# Fitting a helical minibinder to a TetR/AcrR regulator

An aspartate stands out at this site: a negative charge right beside a hydrophobic pocket, hydrogen-bonded to the backbone at the tip of the starting binder. It belongs to the target, a TetR/AcrR family transcriptional regulator from Undibacterium. The binder has 65 residues and three helices. All structures and binding effects described here are predicted by computer, and none is measured in a laboratory.

Target sequence: MTQTEKHLGRTSKRDLLLDVATDIVARQGLAHLTINALVQESGISKAGVIYHFKTRDDLVAALVERIIEQFDVMQRNRHSQDTNPSVKSTLTELCNDAFDMSDSQRQFLTNMLAAASLYPQLIGPVQKMYGAVYQHMHASGQHGGKAMLLAAAFDGMTLLELLNFYQFTPEQRQSLRSAFEKAISEMPE

Starting binder: MFFALRYAFRSFFSKNSSRFSRLARRYLRAVRRRSREGGSPEERLEVLVEFLREFLEMVEEWFRR

A model of the two together, with the target as the first chain:
Amino acid sequence: MTQTEKHLGRTSKRDLLLDVATDIVARQGLAHLTINALVQESGISKAGVIYHFKTRDDLVAALVERIIEQFDVMQRNRHSQDTNPSVKSTLTELCNDAFDMSDSQRQFLTNMLAAASLYPQLIGPVQKMYGAVYQHMHASGQHGGKAMLLAAAFDGMTLLELLNFYQFTPEQRQSLRSAFEKAISEMPE
Amino acid sequence: MFFALRYAFRSFFSKNSSRFSRLARRYLRAVRRRSREGGSPEERLEVLVEFLREFLEMVEEWFRR
């Protein structure tokens, strides 16, 4: 069965532009998402882009709305088993995601929330959430210091690369992964 | 924004996906209502930003307990 069946009538030009926008944000961050970047990356004329998104704020709002809808659908469609994730199992999953470059939708949402710091009313809530998360790790028992250590170390590694202060070599990344995996494996469930 | 945020979201959604869905649908309805009433794109963005603020507070509250 070929994939030439015509389903293109279900994909609007607006949706195609939002797909391009998602790619720009994933590769370069929200600050690089502009009407001109969308024109350049989509191959659609400026008049065509502006017909759908008159301003950058229109584009950003539409993208955020689509992200909320997609994330909501994904969470509702998740095949839930009776799992009660531990600190260890959560750290294991996130370590694997960080080094295997999987879970692009979770990364996109995380990047969108991080970029939302450009909106001053979100700065306080972000700080409070970080405080609650680190306090939760600290209170998790005798291994809370290790959980906080691993979380802080991974964020430090990411910030060094994001700020271009240092780029770890593939060999160094493998050494880091092995160290994270060993430290996590020693944690109780 | 990075590891700790991803930790928070994965842990939060393991138990709270229905709370998120209710919040999301409420805010999406508000954005769509403002569009039908002639609301500007700026007004829609403000609603979505308030959604993010309330979502972050919901995650924070979950972890404080």
């Amino acid at each position: 069965m070929t994939q030439t069946e015509k389903h293109l009538g279900r994909t609007s030009k607006r949706d195609l532009l939002l797909d391009v926008a998602t790619d720009i944000v994933a590769r370069q961050g929200l600050a690089h998402l502009t009407i001109n970047a969308l024109v350049q990356e989509s191959g659609i004329s400026k008049a065509g882009v502006i017909y759908h998104f008159k301003t950058r704020d229109d584009l950003v709002a539409a993208l955020v709305e689509r992200i909320i809808e997609q994330f909501d659908v994904m969470q509702r469609n998740r095949h839930s088993q009776d799992t009660n994730p531990s600190v260890k199992s959560t750290l294991t999953e996130l370590c694997n995601d960080a080094f295997d470059m999987s879970d692009s939708q979770r990364q996109f949402l995380t990047n969108m929330l991080a970029a939302a710091s450009l909106y001053p009313q979100l700065i306080g809530p972000v700080q409070k959430m970080y405080g609650a998360v680190y306090q939760h790790m600290h209170a998790s028992g005798q291994h809370g210091g290790k959980a906080m250590l691993l979380a802080a170390a991974f964020d430090g590694m990411t910030l060094l690369e994001l700020l271009n202060f240092y780029q770890f070599t593939p060999e160094q990344r493998q050494s880091l992964r092995s160290a994270f995996e060993k430290a996590i494996s020693e944690m109780p469930e | 924004m990075f590891f700790a945020l991803r930790y928070a979201f994965r842990s939060f959604f393991s138990k709270n996906s229905s709370r998120f869905s209710r919040l999301a649908r409420r805010y999406l309805r508000a954005v769509r209502r403002r569009s039908r009433e002639g609301g500007s794109p700026e007004e829609r963005l403000e609603v979505l930003v308030e959604f993010l603020r309330e979502f972050l507070e919901m995650v924070e509250e979950w972890f404080r307990r």

Each candidate carries several swaps and is compared with the incumbent, the best design so far. Swapped residues always belong to the binder, and the partners they touch belong to the target.

## The two ends of the binder

What do Met1Gln, Glu60Leu and Phe63Ile do together? Met1 grazes the target's Thr110, Glu60 lies against Lys128 and Met129, and Phe63 covers Ala132, Val133 and His136. Predicted binding is greatly reduced. The candidate cannot be placed reliably, so its contacts are unknown. Losing the broad ring at position 63 may matter, but the three effects cannot be separated.

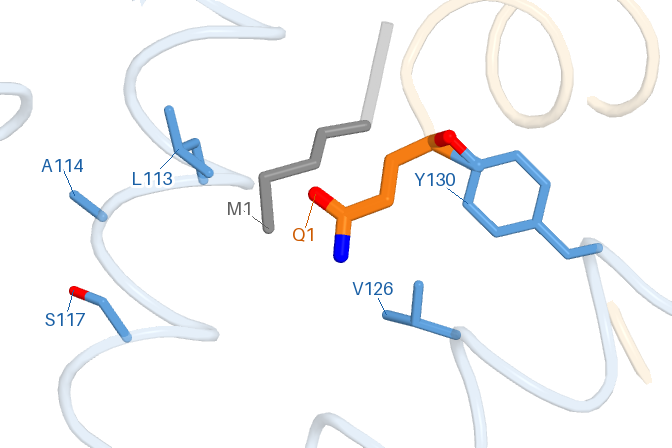
Met1Gln near the target's Leu113, Val126 and Tyr130, with the old side chain gray, the new one orange and target residues blue. Throughout, dashed lines are the polar contacts of just the one model drawn; only those that persist from model to model count as bonds in the text.

How does the binder respond to Ala4Arg, Glu42Arg and Glu60Pro? Ala4 sits against the target's Tyr130, Glu42 has no lasting partner, and Glu60 touches Lys128 and Met129. The combination is predicted to be strongly deleterious, and no dependable binding mode emerges. Arginine may be too large for alanine's space, and proline could disrupt helix 3.

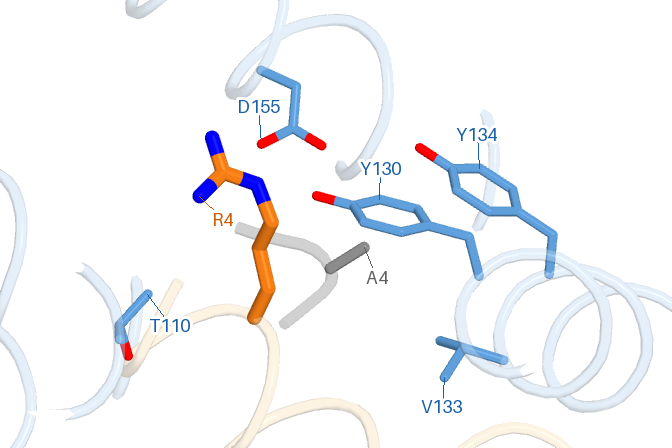
Ala4Arg, laid onto the earlier design's pose, near the target's Tyr130, Val133 and Asp155.

What follows from Phe2Leu, Ala4Phe, Phe13Ser and Phe63Leu? Phe2 meets the target's Leu159 and Leu162, Ala4 meets Tyr130, Phe13 meets Gln75, and Phe63 spans Ala132, Val133 and His136. This candidate is far inferior by the score, and its placement is uncertain. Crowding at position 4 and a lost ring at 63 are again plausible causes, though neither is isolated.

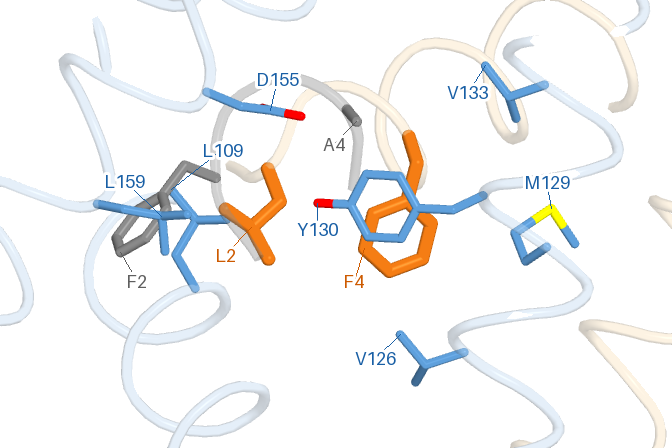
Phe2Leu and Ala4Phe near the target's Tyr130, Asp155 and Leu159.

## The central aromatics and the acidic edge

What is the effect of Phe9Trp with Phe55Lys? Phe9 rests on the target's Leu113, while Phe55 makes no consistent target contact. Predicted binding is reduced, and the model settles on no clear arrangement. Tryptophan may fit poorly, or lysine may disturb hydrophobic packing within the binder.

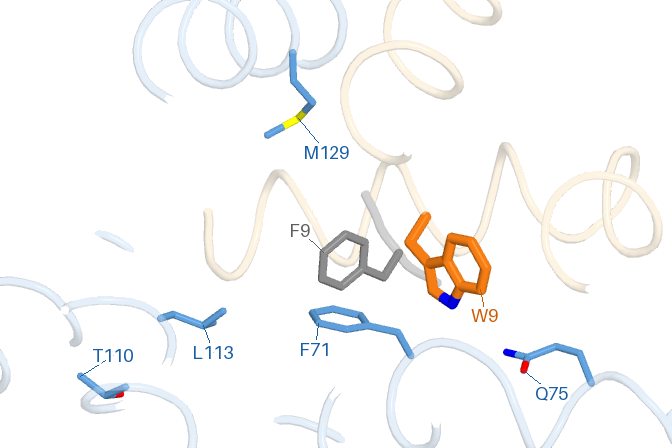
Phe9Trp near the target's Phe71, Gln75 and Leu113.

Where do Val31Met, Arg32Thr and Phe51Tyr lead? Val31 touches the target's Glu65, Arg32 forms salt bridges with Glu65 and Glu69, and Phe51 leans on Ile68. The prediction is strongly deleterious, with no trustworthy complex to inspect. Threonine cannot pair with those acids as arginine does, which may account for part of the loss.

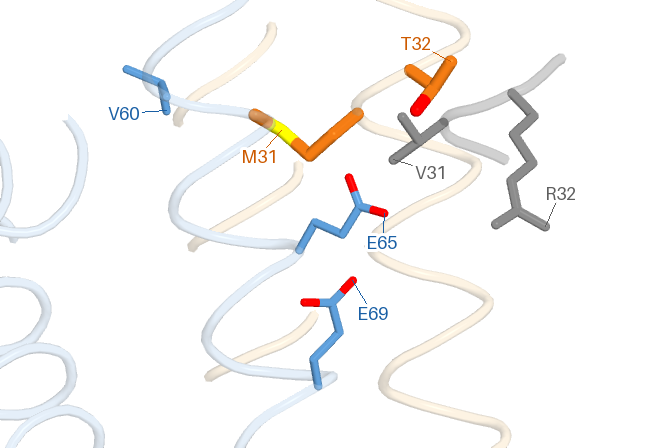
Val31Met and Arg32Thr near the target's Val60, Glu65 and Glu69.

How do Phe2Gly, Phe20Tyr, Ala24Lys and Ser40Thr fare? Phe2 contacts the target's Leu159 and Leu162, Phe20 lies on Phe71 and Asp72, Ala24 brushes Ile68, and Ser40 has no regular partner. Predicted binding is improved, and all four swaps enter the new incumbent.

Tyr20 keeps both ring contacts and adds a hydrogen bond to the target's Asp72. Lys24 forms a salt bridge with that aspartate and hydrogen-bonds to the backbone of Glu69, although the binder's Ser21 loses its bond to Asp72. Gly2 only skims Tyr130 and Asp155, and Thr40 skims Asp57. A hydroxyl and a positive charge suit this acidic edge and may explain the gain, but removing the bulk at position 2 could also help.

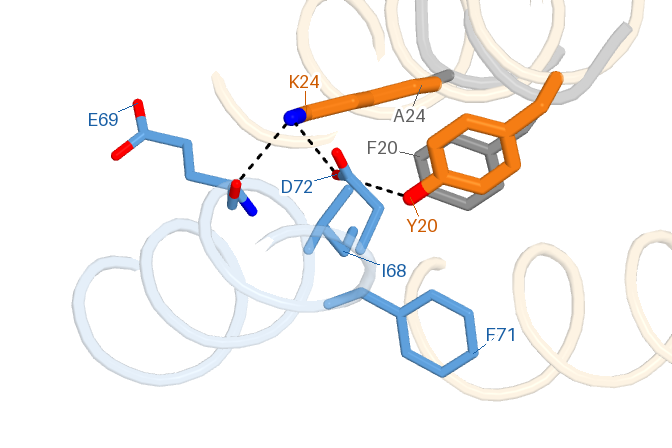
Phe20Tyr and Ala24Lys beside the target's Glu69, Phe71 and Asp72.

What happens with Met1Phe, Arg10Val and Lys24Phe? In the incumbent, Met1 touches the target's Leu109 and Leu113. Arg10 lies along Arg78 and Leu94 and pairs with Asp97, while Lys24 engages Glu69 and Asp72. Predicted binding falls sharply, and the binder's position becomes unclear. Replacing two salt-bridging residues with hydrophobic ones probably suits these acidic patches poorly.

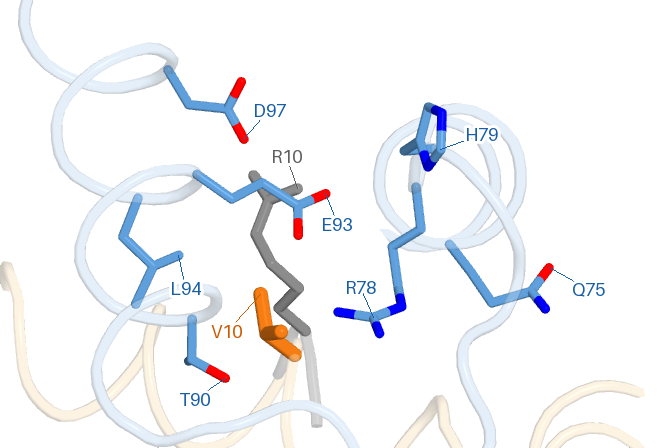
Arg10Val near the target's Arg78, Leu94 and Asp97.

And what of Lys24Gly, Leu56Met and Arg64Met? Lys24 holds the target's Glu69 and Asp72, Leu56 sits on Pro125 and Met129, and Arg64 hydrogen-bonds to Gln135. By the score the candidate is much inferior, and it yields no credible docking. Glycine removes lysine's polar contacts and tends to weaken helices, though the methionines may share responsibility.

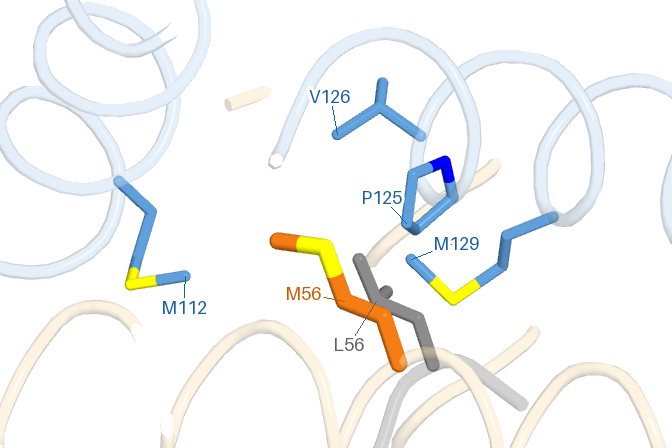
Leu56Met near the target's Pro125, Val126 and Met129.

## The start of helix 3 and the pocket

What comes of Arg44Phe with Leu45Ile? Arg44 touches the target's Ala61 and forms a salt bridge with Asp57, while Leu45 meets Leu30, Val60 and Tyr119. The pair is predicted to be beneficial, and both swaps are carried into the new incumbent. Phe44 gives up the salt bridge and settles on Val60 and Ala61, while Ile45 keeps leucine's partners. Covering this nonpolar patch may be worth more than the ion pair, although isoleucine's shape could contribute too.

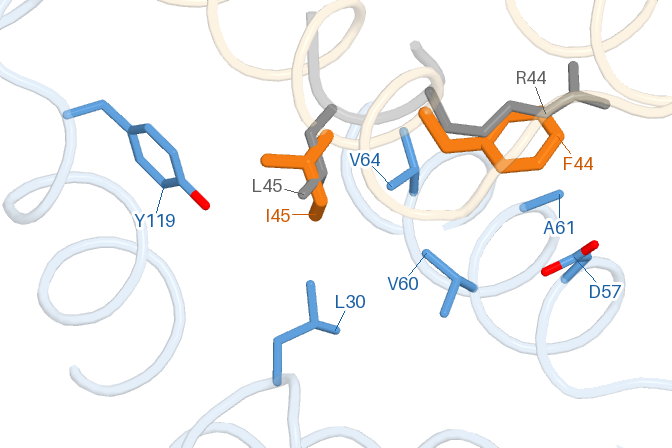
Leu45Ile and Arg44Phe near the target's Asp57, Val60, Ala61 and Tyr119.

How does the interface take Phe3Trp, Tyr7His, Phe9Thr and Leu48Met? Phe3 fills the target's pocket of Leu91, Leu94, Ala151 and Phe154, with its backbone bonded to Asp155. Tyr7 touches Thr90, Leu94 and Met137 and hydrogen-bonds to His136. Phe9 meets Gln75, and Leu48 meets Val64 and Ile67.

Predicted binding is greatly reduced. Trp3 keeps the pocket contacts and adds Met137, but His7 retains only Leu94, Thr9 has no stable partner, and Met48 loses Val64. The thinner packing at those three positions is a likely cause, so tryptophan itself remains unjudged.

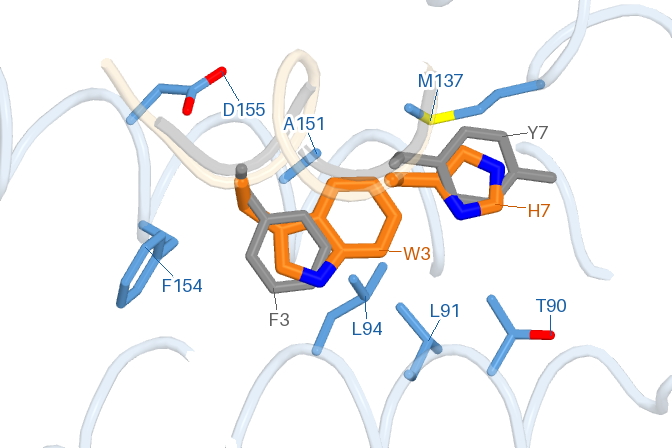
Phe3Trp and Tyr7His near the target's Leu91, Leu94, Met137 and Phe154.

What do Ser35Pro, Phe44Leu, Leu48Phe and Leu56Lys bring? Ser35 grazes the target's Ala61, Phe44 covers Val60 and Ala61, Leu48 touches Val64 and Ile67, and Leu56 touches Pro125 and Met129. The set is predicted to be highly deleterious, leaving the complex poorly defined. Proline may distort helix 2, and lysine brings a charge to nonpolar partners, close to the target's own Lys128.

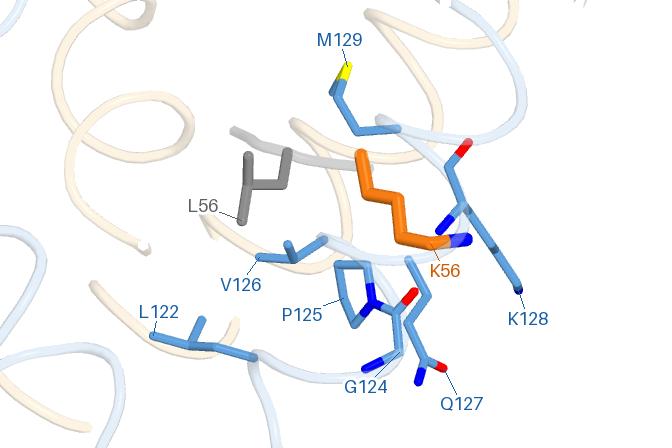
Leu56Lys, laid onto the earlier design's pose, near the target's Pro125, Lys128 and Met129.

## The contact faces of the helices

Does Leu5Phe with Arg6Met alter the picture? Leu5 rests against the target's Met129 and Tyr130, and Arg6 against Ala98. Predicted binding is essentially unchanged, so the incumbent stays. Phe5 additionally reaches Met112 and Val126, while Met6 shifts to Leu94 and Asp97. The contacts do not explain why this wider packing brings no gain.

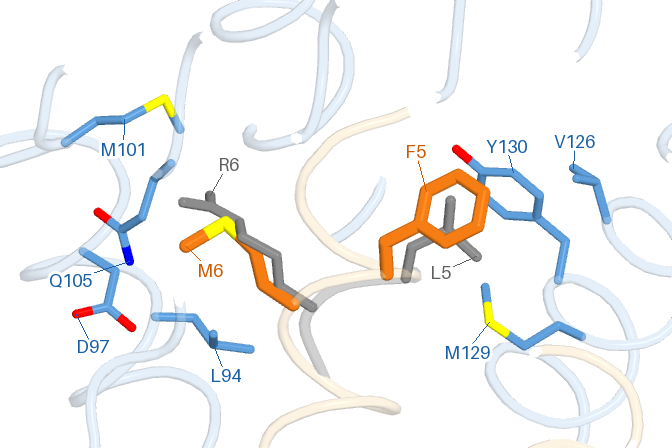
Arg6Met and Leu5Phe near the target's Leu94, Asp97, Met129 and Tyr130.

What if Leu5Phe comes with Phe13Ala and Phe55Met? Leu5 touches the target's Met129 and Tyr130, Phe13 touches Asp72 and Gln75, and Phe55 now touches Phe71. The predicted effect is neutral, and the swaps are not kept. Phe5 turns toward Phe71 and Met74 while retaining Met129, Ala13 still reaches Gln75, and Met55 stays on Phe71. Position 5 seems to have room for a ring, and position 13 seems not to need one.

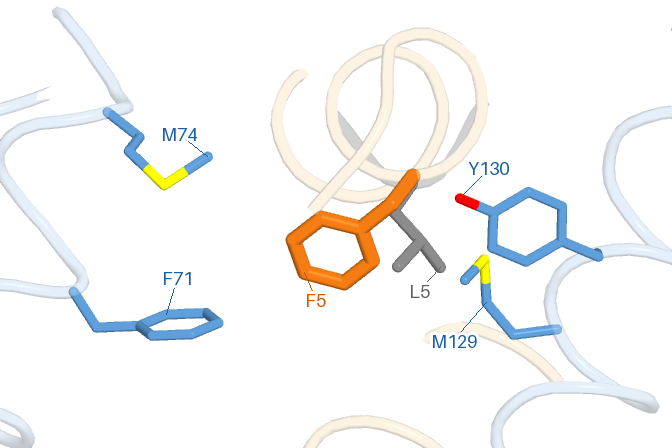
Leu5Phe near the target's Phe71, Met74, Met129 and Tyr130.

What results from Ser14Thr, Arg32Tyr, Phe44Ile and Phe51Leu? Ser14 has no persistent contact, Arg32 pairs with the target's Glu65 and Glu69, Phe44 covers Val60 and Ala61, and Phe51 meets Ile68 and Phe71. The candidate scores as far inferior, with no reliable orientation. Losing the salt bridges and shrinking two aromatic side chains could each contribute.

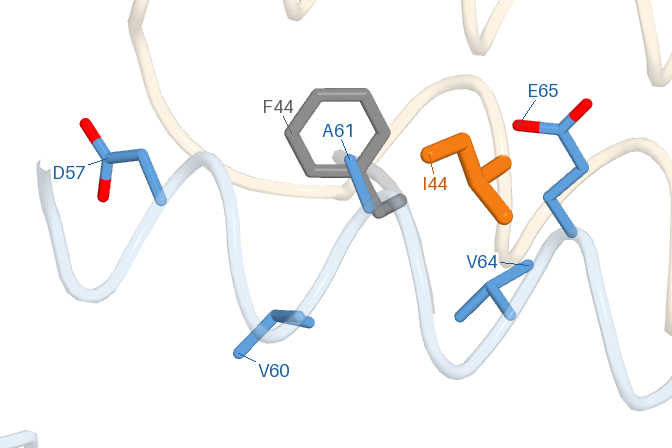
Phe44Ile, laid onto the earlier design's pose, near the target's Val60, Ala61 and Val64.

How do Ser14Arg and Glu60Ala compare? Ser14 lacks a steady partner, and Glu60 lies against the target's Lys128 and Met129. Predicted binding is about the same, and the incumbent stands. Arg14 hydrogen-bonds to Ser80, touches Pro85 and pairs with Glu93, while Ala60 keeps both neighbors. The binder's Tyr7 loses its bond to His136, so gains and losses may cancel.

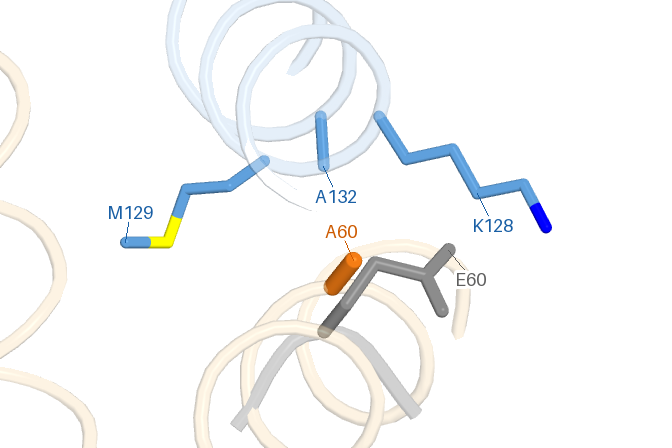
Glu60Ala near the target's Lys128, Met129 and Ala132.

What do Phe13Ala, Ser14Arg and Leu56Phe do in combination? Phe13 touches the target's Asp72 and Gln75, Ser14 has no regular contact, and Leu56 sits on Pro125 and Met129. The candidate is superior by the score and becomes the incumbent with all three swaps.

Ala13 only brushes Gln75, and Arg14 lightly touches Ser80, Asp82 and Pro85. Phe56 reaches Phe71, Lys128 and Met129, spanning two separate stretches of the target. Since the other two swaps each appear in neutral candidates, this ring is the likeliest contributor, though it is never tried alone.

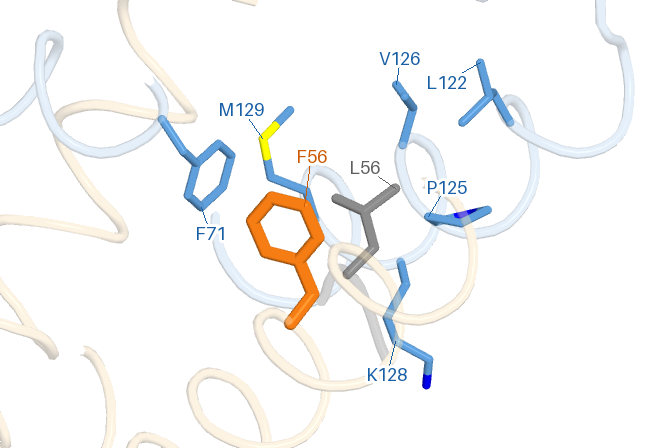
Leu56Phe among the target's Phe71, Pro125, Lys128 and Met129.

## The complete interface

That last incumbent is the best design overall. It carries Phe2Gly, Phe13Ala, Ser14Arg, Phe20Tyr, Ala24Lys, Ser40Thr, Arg44Phe, Leu45Ile and Leu56Phe. Its predicted binding is greatly improved over the start, and its interface is modelled with confidence.

Final binder: MGFALRYAFRSFARKNSSRYSRLKRRYLRAVRRRSREGGTPEEFIEVLVEFLREFFEMVEEWFRR

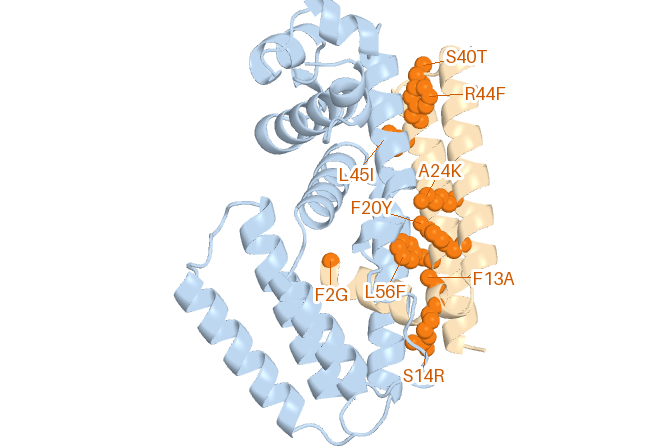
The final complex, with the target pale blue, the binder pale orange and side chains that differ from the start as orange spheres.

## What this target wants

Because swaps always come in groups, preferences at single positions are inferences. In helix 1, the predictions favor Phe3 in the hydrophobic pocket and Tyr7 against the target's His136 and Met137. They also favor small residues at binder positions 2 and 4, where the final model has the backbone of the first four residues hydrogen-bonding to the target's Asp155.

Along the acidic edge, they favor hydrogen-bond donors and positive charges: the binder's Tyr20 and Lys24 at Asp72, Arg32 at Glu65, and Arg10 at Glu93. In helix 3, they favor broad hydrophobic side chains: Phe44 over the target's Ala61 and Val64, Phe51 and Phe56 around Phe71, and Phe63 against Ala132 and His136. Binder positions 5, 6, 13 and 14 appear more tolerant.

The predictions argue against bulk at position 4, prolines within helices, lysine at 55 or 56, smaller replacements for the aromatics at 7, 9, 44, 51 and 63, and loss of the positive charges at 10, 24 and 32.